# Fitting a minibinder to a *Halarsenatibacter silvermanii* nucleotidyltransferase domain

The starting design was an 84-residue minibinder that lay with its second helix and second strand against the target, a polymerase beta nucleotidyltransferase domain-containing protein from *Halarsenatibacter silvermanii*.

Target sequence: MKNVIPRDHQDQVDKAVEILKEAGCDEIYVYGSILDKDKESSDIDLAVKGCPPDKFFKVYSELMFALDYPVDLIDLDRDKDFAEYLMSKGKLLNVS

Starting binder: NPIIERPLPPIYVGDFRIDIYLVDGELVKFEFGGETKIYPLMEFDEEILSFLMKEILKYMPELSEEQREGLRNLIRNRVIKARQ

A model of the two together, with the target as the first chain:
Amino acid sequence: MKNVIPRDHQDQVDKAVEILKEAGCDEIYVYGSILDKDKESSDIDLAVKGCPPDKFFKVYSELMFALDYPVDLIDLDRDKDFAEYLMSKGKLLNVS
Amino acid sequence: NPIIERPLPPIYVGDFRIDIYLVDGELVKFEFGGETKIYPLMEFDEEILSFLMKEILKYMPELSEEQREGLRNLIRNRVIKARQ
């Protein structure tokens, strides 16, 4: 899918990437309804690989305070079934 | 009529897993450590969240205050999102 992130969310996604990289996450993805052009979405659903385990909940709180939209965060190193599902369906956009 | 349980994304705290389900669109169910906790979805509030956190922390008392707050925030968001 080309240019799938809406403009009103792009700055939020960019800020999220900065926060997650600073926390030490290696790979950062967007998934969920934000990627569906036919749906309005106010949520930013994020997934990460390589996030230091002791930083995961801290960085989630930082995202929650920094972003203007509700945010979810999934650790793909832990939730391997979800990771396999999203990757097999092409439902992840790498924004690292 | 059958009971419909819709799984929501689980929460992992290290290797400890918290499973979350939406039951018939009315209840939120948490499963962890062999225990089951069920609450009304629309009446899930900060008092219920505080109680749930106390029950979870019996299994991971070593979490720092930052980790506990993050976990609390993530659970809250999952419940709010389930109400949509």

The binder's I11 and V13 on strand 2, together with L71 on helix 2, gathered around target F57. Along the helix, binder E66 met target K58, N73 and L74 rested on target Y60, and N77 hydrogen-bonded to the backbone of target V71. Near the helix's end, binder R78 and K81 formed salt bridges with an acidic patch of target D43, D45 and D72. The target has an R78 of its own, in a loop that met binder Y12 and D15.

All structures and shifts in binding described here were computed, and none was checked by experiment. Each trial modified the baseline, meaning the best design up to that point.

## Helix 2 and the neighbouring strand

Trial 1 made L74A+R78Q, and predicted affinity decreased sharply. Binder L74 had rested on target Y60, and binder R78 had paired with target D72. The variant could not be placed reliably on the target. Losing both hydrophobic bulk and a positive charge is a plausible cause, though their shares cannot be separated.

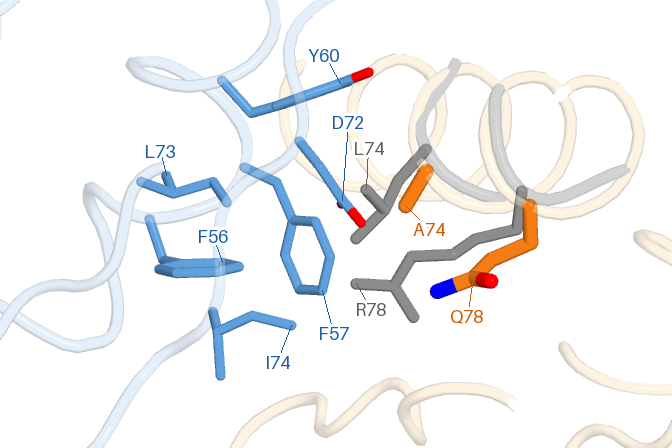
L74A+R78Q laid onto the earlier pose, with old side chains in gray, new ones in orange, and target residues including Y60 and D72 in blue. Only one of the repeated predictions is pictured each time, with dashes for its possible hydrogen bonds; the discussion ignores those that don't recur across predictions.

In trial 2, L74V+N77R was predicted to destabilize the complex severely. No dependable pose remained to compare with the old contacts at target Y60 and V71. Valine is shorter than leucine and less comfortable in a helix, while arginine may have been too long to reproduce asparagine's hydrogen bond to the target backbone.

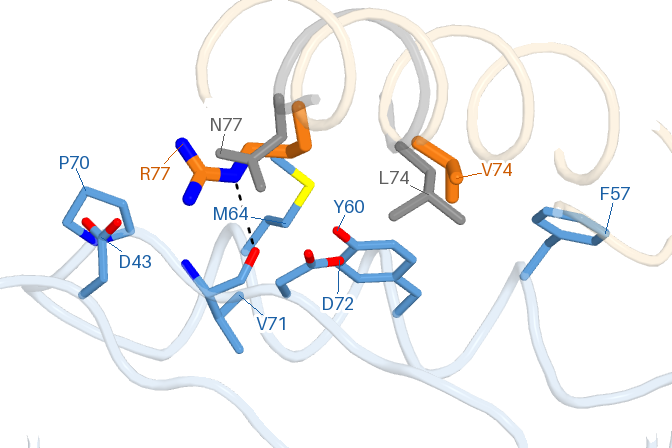
L74V+N77R among target residues including Y60, V71 and D72.

Trial 3 tested E66N alone, and computed binding went far down. Binder E66 had lain against target K58, whereas the variant's position was uncertain. Asparagine is shorter and uncharged, so the reach or negative charge of glutamate may have mattered beside that lysine, even though no salt bridge had been modelled.

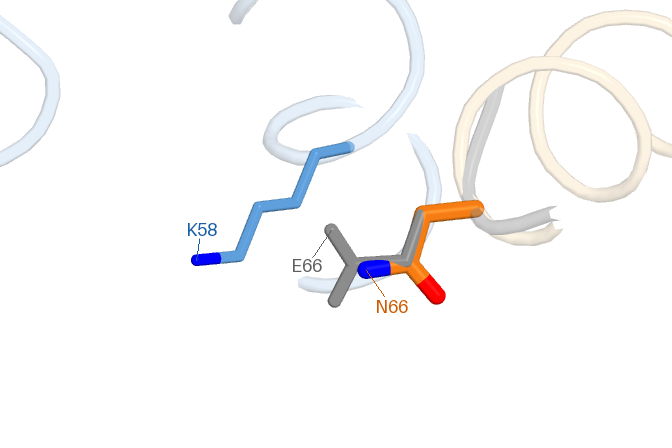
E66N superimposed on the earlier pose beside target K58.

Y12T+E66Y, in trial 4, was expected to hurt binding badly. It removed the binder's ring from target R78 and D79 and put a bulky, neutral side chain where glutamate had met target K58. With no trustworthy pose, either change could have been responsible, although trial 3 had already shown position 66 to be sensitive.

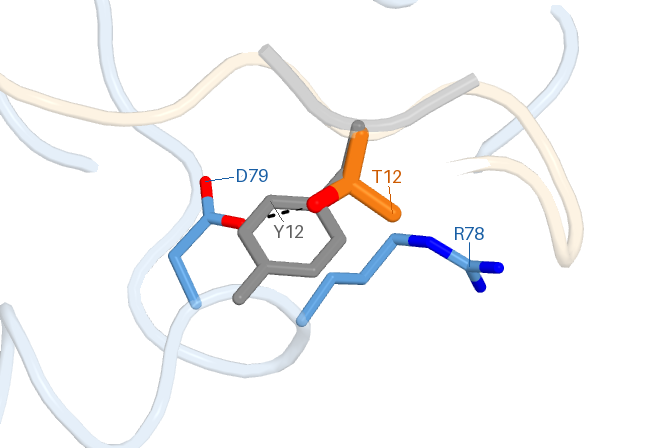
Y12T next to target R78 and D79.

Trial 5 combined Q67N+K81L and was predicted to diminish binding greatly. Binder Q67 had only grazed target D54 and F57, while K81 had formed salt bridges with target D43 and D45. Leucine cannot pair with carboxylates, which makes K81L the likelier cause, but the variant gave no reliable geometry for checking this.

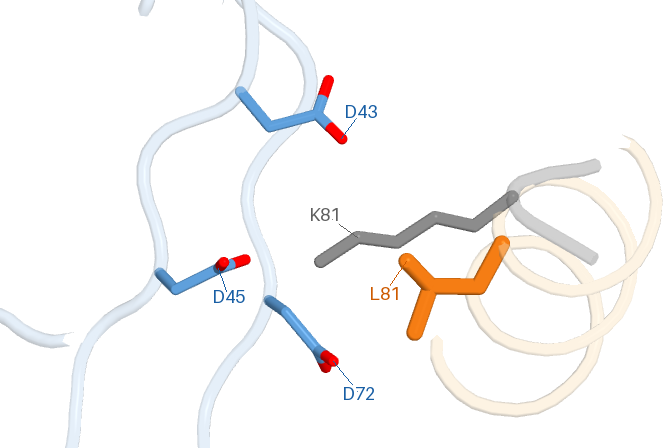
K81L overlaid on the earlier pose with target D43, D45 and D72.

## The target's R78 loop and the surface around F57

Trial 6 introduced Y12F, and predicted affinity increased. The binder's phenylalanine lay against target R78 and D79 just as tyrosine had, so the contacts do not explain the gain. Perhaps the ring did the useful work while the hydroxyl carried a cost for shedding water. Y12F entered the baseline.

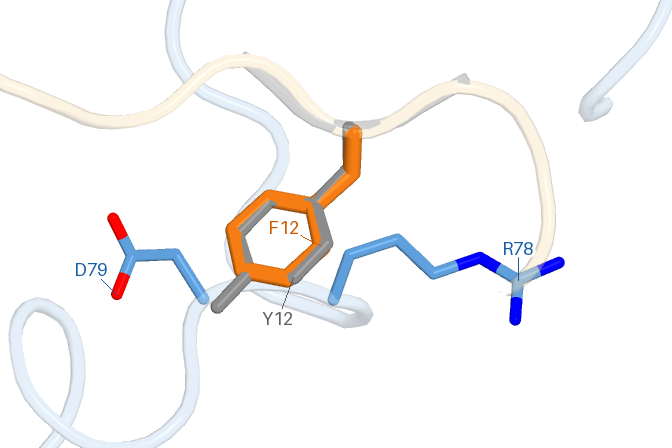
Y12F beside target R78 and D79.

With L71A in trial 7, computed binding dropped steeply. Alanine still touched target F57, but a methyl group probably covered much less of the ring than leucine had. Elsewhere, binder K81 lost its salt bridge to target D43, and the backbone of binder G14 gained a hydrogen bond to target R78, which evidently did not compensate.

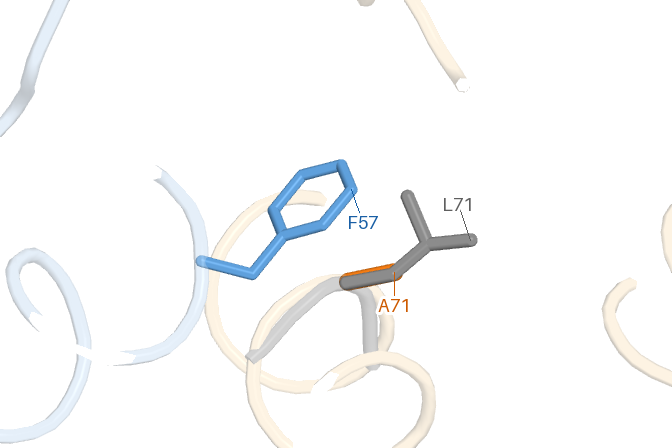
L71A and target F57.

Trial 8, E69L+L74Y, was predicted to diminish binding. Binder position 69 only brushed target S61 before and after. Tyrosine at 74 kept the contacts that leucine made in this baseline with target F57 and Y60, reached target F56 and L73, and hydrogen-bonded to the L73 backbone. The binder's G14 bond appeared again, but its N73 came off target Y60. The larger ring may have crowded its neighbours despite touching more of the target.

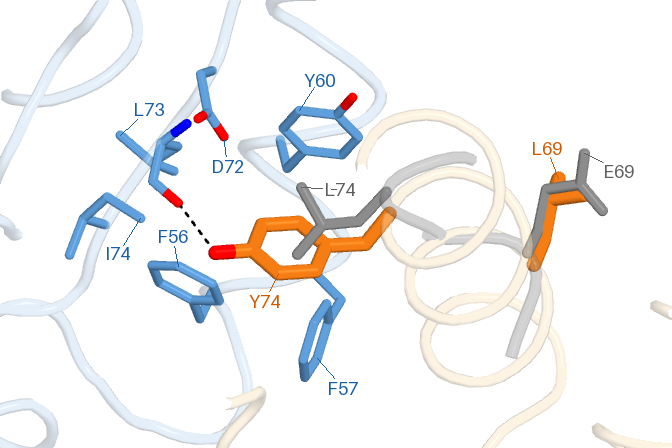
E69L+L74Y with target residues including F56, F57, Y60 and L73.

L27Y+Q67D left predicted affinity about the same in trial 9. Binder position 27, on strand 4, had no lasting target contact in either form, while D67 settled against target F57. The G14 bond formed, but binder N73 lost its hydrogen bond to target S61, L74 left target F57, and K81 let go of target D43. These shifts may have cancelled out, and neither change was kept.

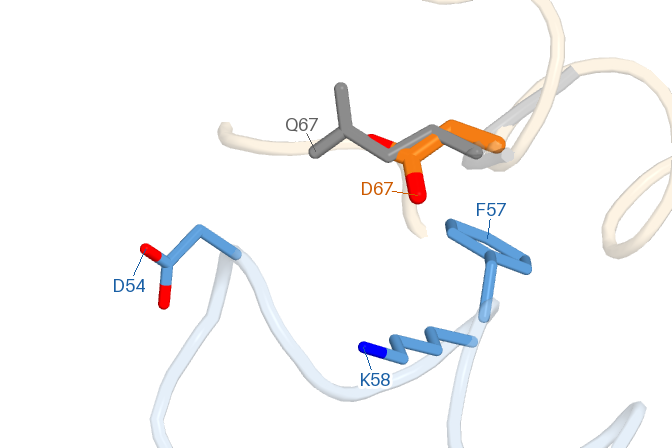
Q67D near target D54, F57 and K58.

Trial 10 paired F12L+E66K, which was predicted to destabilize the complex strongly. Binder F12 had covered target R78 and D79, and E66 had met target K58; no convincing arrangement emerged for their replacements. Lysine facing lysine could be repulsive, consistent with the other substitutions at 66, but losing the aromatic ring may also have contributed.

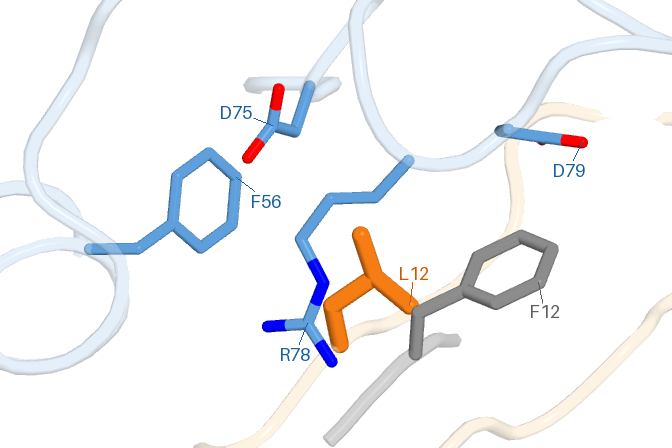
F12L with target F56, D75, R78 and D79.

In trial 11, F16Q+D19A was expected to help binding. Neither of these binder strand 3 positions had held a steady target contact, and afterwards Q16 merely skimmed target R78. Binder G14 gained its backbone hydrogen bond to that arginine, while the salt bridges from binder D15 to target R78 and from K81 to target D43 disappeared. The G14 bond had also appeared in poorer variants, so the contacts offer no clear explanation. Both changes were carried forward.

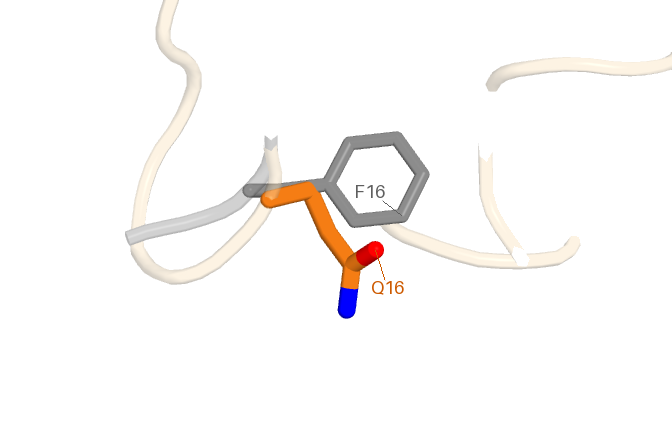
F16Q on the binder, with no target residue near enough to be drawn.

## The target's helical face

Trial 12 brought in E69F+N73M, and computed binding went up. Where binder E69 had hardly reached target S61, phenylalanine lay across target S61, M64 and F65. Methionine at 73 kept the contacts with target Y60 and M64 but gave up the hydrogen bond to S61. This largely hydrophobic stretch of target helix seemed to suit nonpolar partners, although neither change was tested alone. The pair joined the baseline.

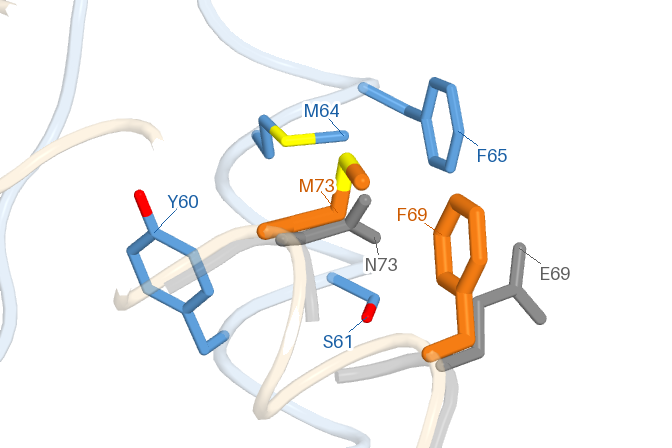
E69F+N73M alongside target Y60, S61, M64 and F65.

Predicted affinity decreased markedly with I11W+Q67D in trial 13. Binder I11 had leaned on target F57, but tryptophan found no steady contact, while D67 again met F57. Binder R78 also lost its packing against target D72 and a hydrogen bond it had by then formed to the backbone of target L73. Since Q67D had been tolerated in trial 9, in a different background, an oversized residue at 11 is the more likely cause.

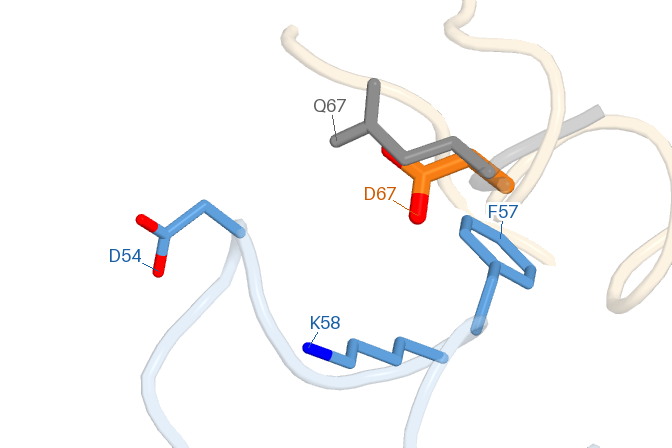
Q67D with target D54, F57 and K58 around it.

## The target's strands, acidic patch and neighbouring contacts

Trial 14 made N77M, which was expected to hurt binding. The binder exchanged its hydrogen bond to the backbone of target V71 for packing against target D43, P70, V71 and D72. Binder Q67 moved onto target F57, but I11 and L71 came away from it, and binder R78 no longer packed against target D72. Asparagine's bond may have helped position the helix in a way that nonpolar contact could not.

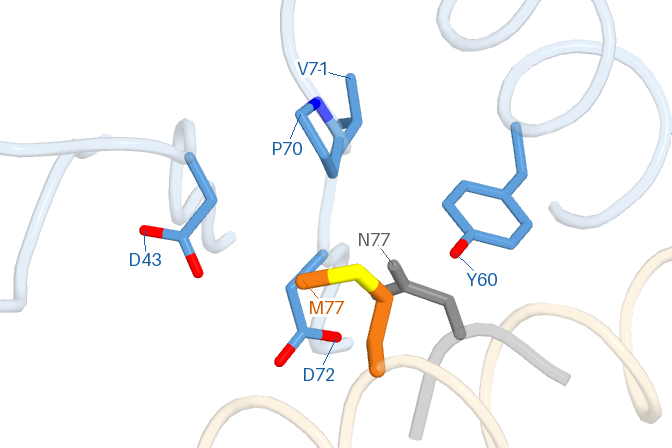
N77M amid target residues including D43, P70, V71 and D72.

R72K+K81R, in trial 15, was predicted to boost binding. Binder position 72 had no consistent target contact before or after. K81 had been bridging only to target D45, whereas R81 paired with both D43 and D45 and lay against D43. Binder Q67 also gained a hydrogen bond to the backbone of target D54, while binder R78 lost its packing on target D72. Arginine's longer reach and broad charged group plausibly suited the clustered acids, though R72K may have contributed. Both changes were kept.

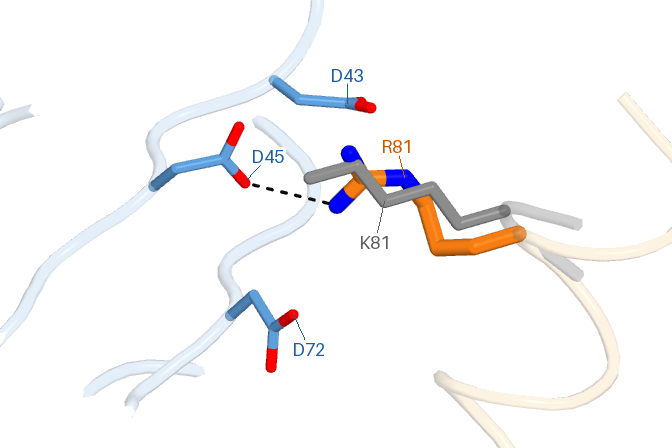
K81R facing target D43, D45 and D72.

Trial 16 tried F12Y+L71Y, and computed binding fell a long way. Binder F12 had sat on target R78 and D79, and L71 on target F57, but the variant had no well-defined placement. Restoring tyrosine at 12 reversed trial 6, and tyrosine at 71 may have been too large. Taken with L71A, this suggests a preference for a medium-sized side chain beside F57.

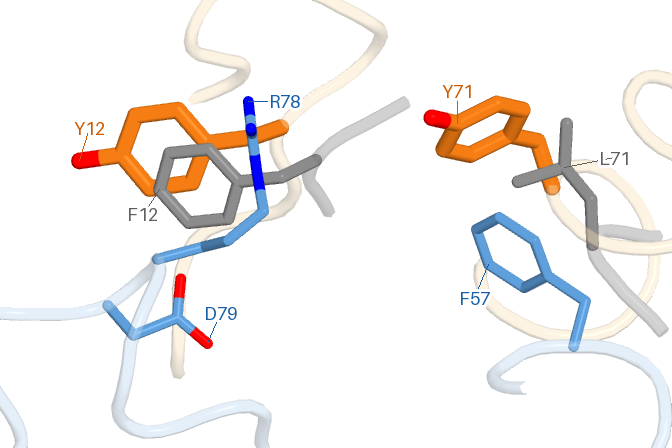
F12Y+L71Y with target F57, R78 and D79.

In trial 17, R78N alone was predicted to destabilize the complex severely. The binder's arginine had combined a salt bridge to target D72 with a hydrogen bond to the backbone of target L73, and without it the pose became unreliable. Asparagine presumably lacked both the charge and the length for that role, which also fits the result with glutamine in trial 1.

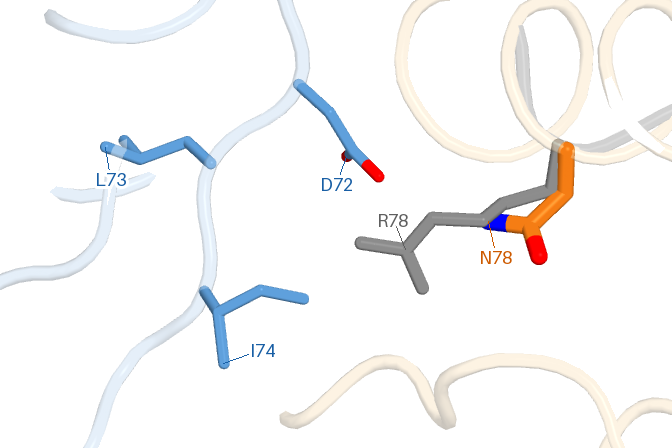
Binder R78N placed on the earlier pose near target D72, L73 and I74.

Trial 18 made F12Y+N77G, and predicted affinity decreased. Binder Y12 retained its contacts with target R78 and D79 and added a hydrogen bond to that arginine's backbone, while G77 lost the bond to target V71. Binder P9 reached target F82, and E66 gained contacts with target F57 and the K58 backbone. However, binder I11, Q67 and F69 lost their respective links to target F57, D54 and S61. Glycine may have loosened the helix, but tyrosine had already fared worse than phenylalanine at 12, so both changes could have mattered.

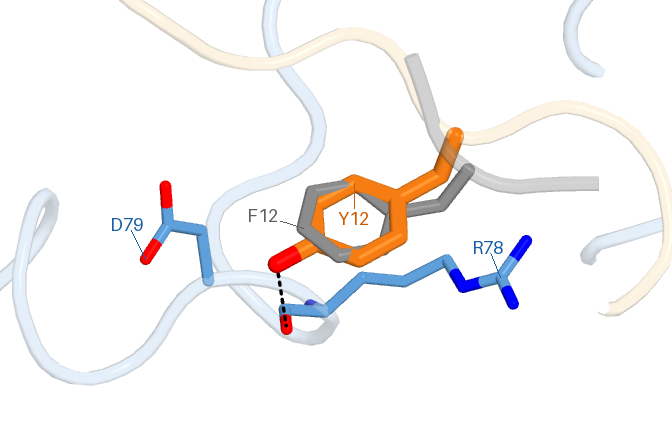
F12Y by target R78 and D79.

F12W+R78W, in trial 19, was expected to hurt binding greatly, and its contacts could not be modelled with confidence. Tryptophan at binder 78 could not keep the salt bridge to target D72, and trial 17 suggests that losing this arginine could suffice. Whether the target's R78 and D79 would accept a larger ring at binder 12 remained unresolved.

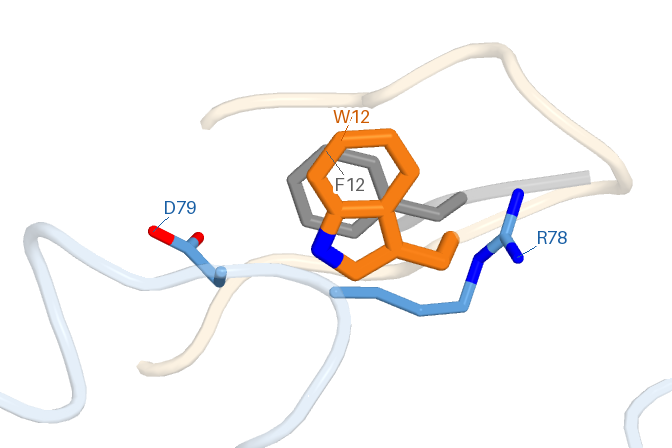
F12W adjacent to target R78 and D79.

## The interface as a whole

The best design came from trial 15 and carried Y12F+F16Q+D19A+E69F+R72K+N73M+K81R. Its predicted affinity was far above that of the start, and its interface was modelled with confidence.

Final binder: NPIIERPLPPIFVGDQRIAIYLVDGELVKFEFGGETKIYPLMEFDEEILSFLMKEILKYMPELSEEQRFGLKMLIRNRVIRARQ

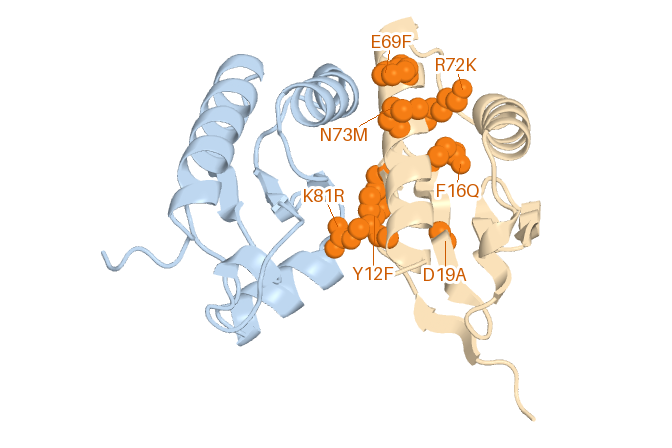
The whole final complex, with the target in pale blue, the binder in pale orange, and side chains that differ from the start as orange spheres.

The predictions favored a closely fitted hydrophobic centre, with binder I11, V13, L71 and L74 around target F57 and Y60. Beside it, they favored the nonpolar pair F69 and M73 along the target helix toward M64 and F65, and phenylalanine over tyrosine at binder 12 against the target's R78 loop. F16Q+D19A was also preferred, for reasons the contacts left unclear.

At the polar edges, the models preferred glutamate at binder 66 beside target K58, asparagine at 77 for the backbone of target V71, and arginines at binder 78 and 81 for the target's acidic patch.

The clearest things to avoid, because single changes lowered computed binding, were shrinking binder L71 to alanine, swapping E66 or R78 for a short neutral residue, and trading N77's hydrogen bond for nonpolar packing. Large aromatics at binder 11, 71 and 74, smaller residues at 74, and loss of the charge at 81 also looked unfavorable, though that evidence came only from paired changes.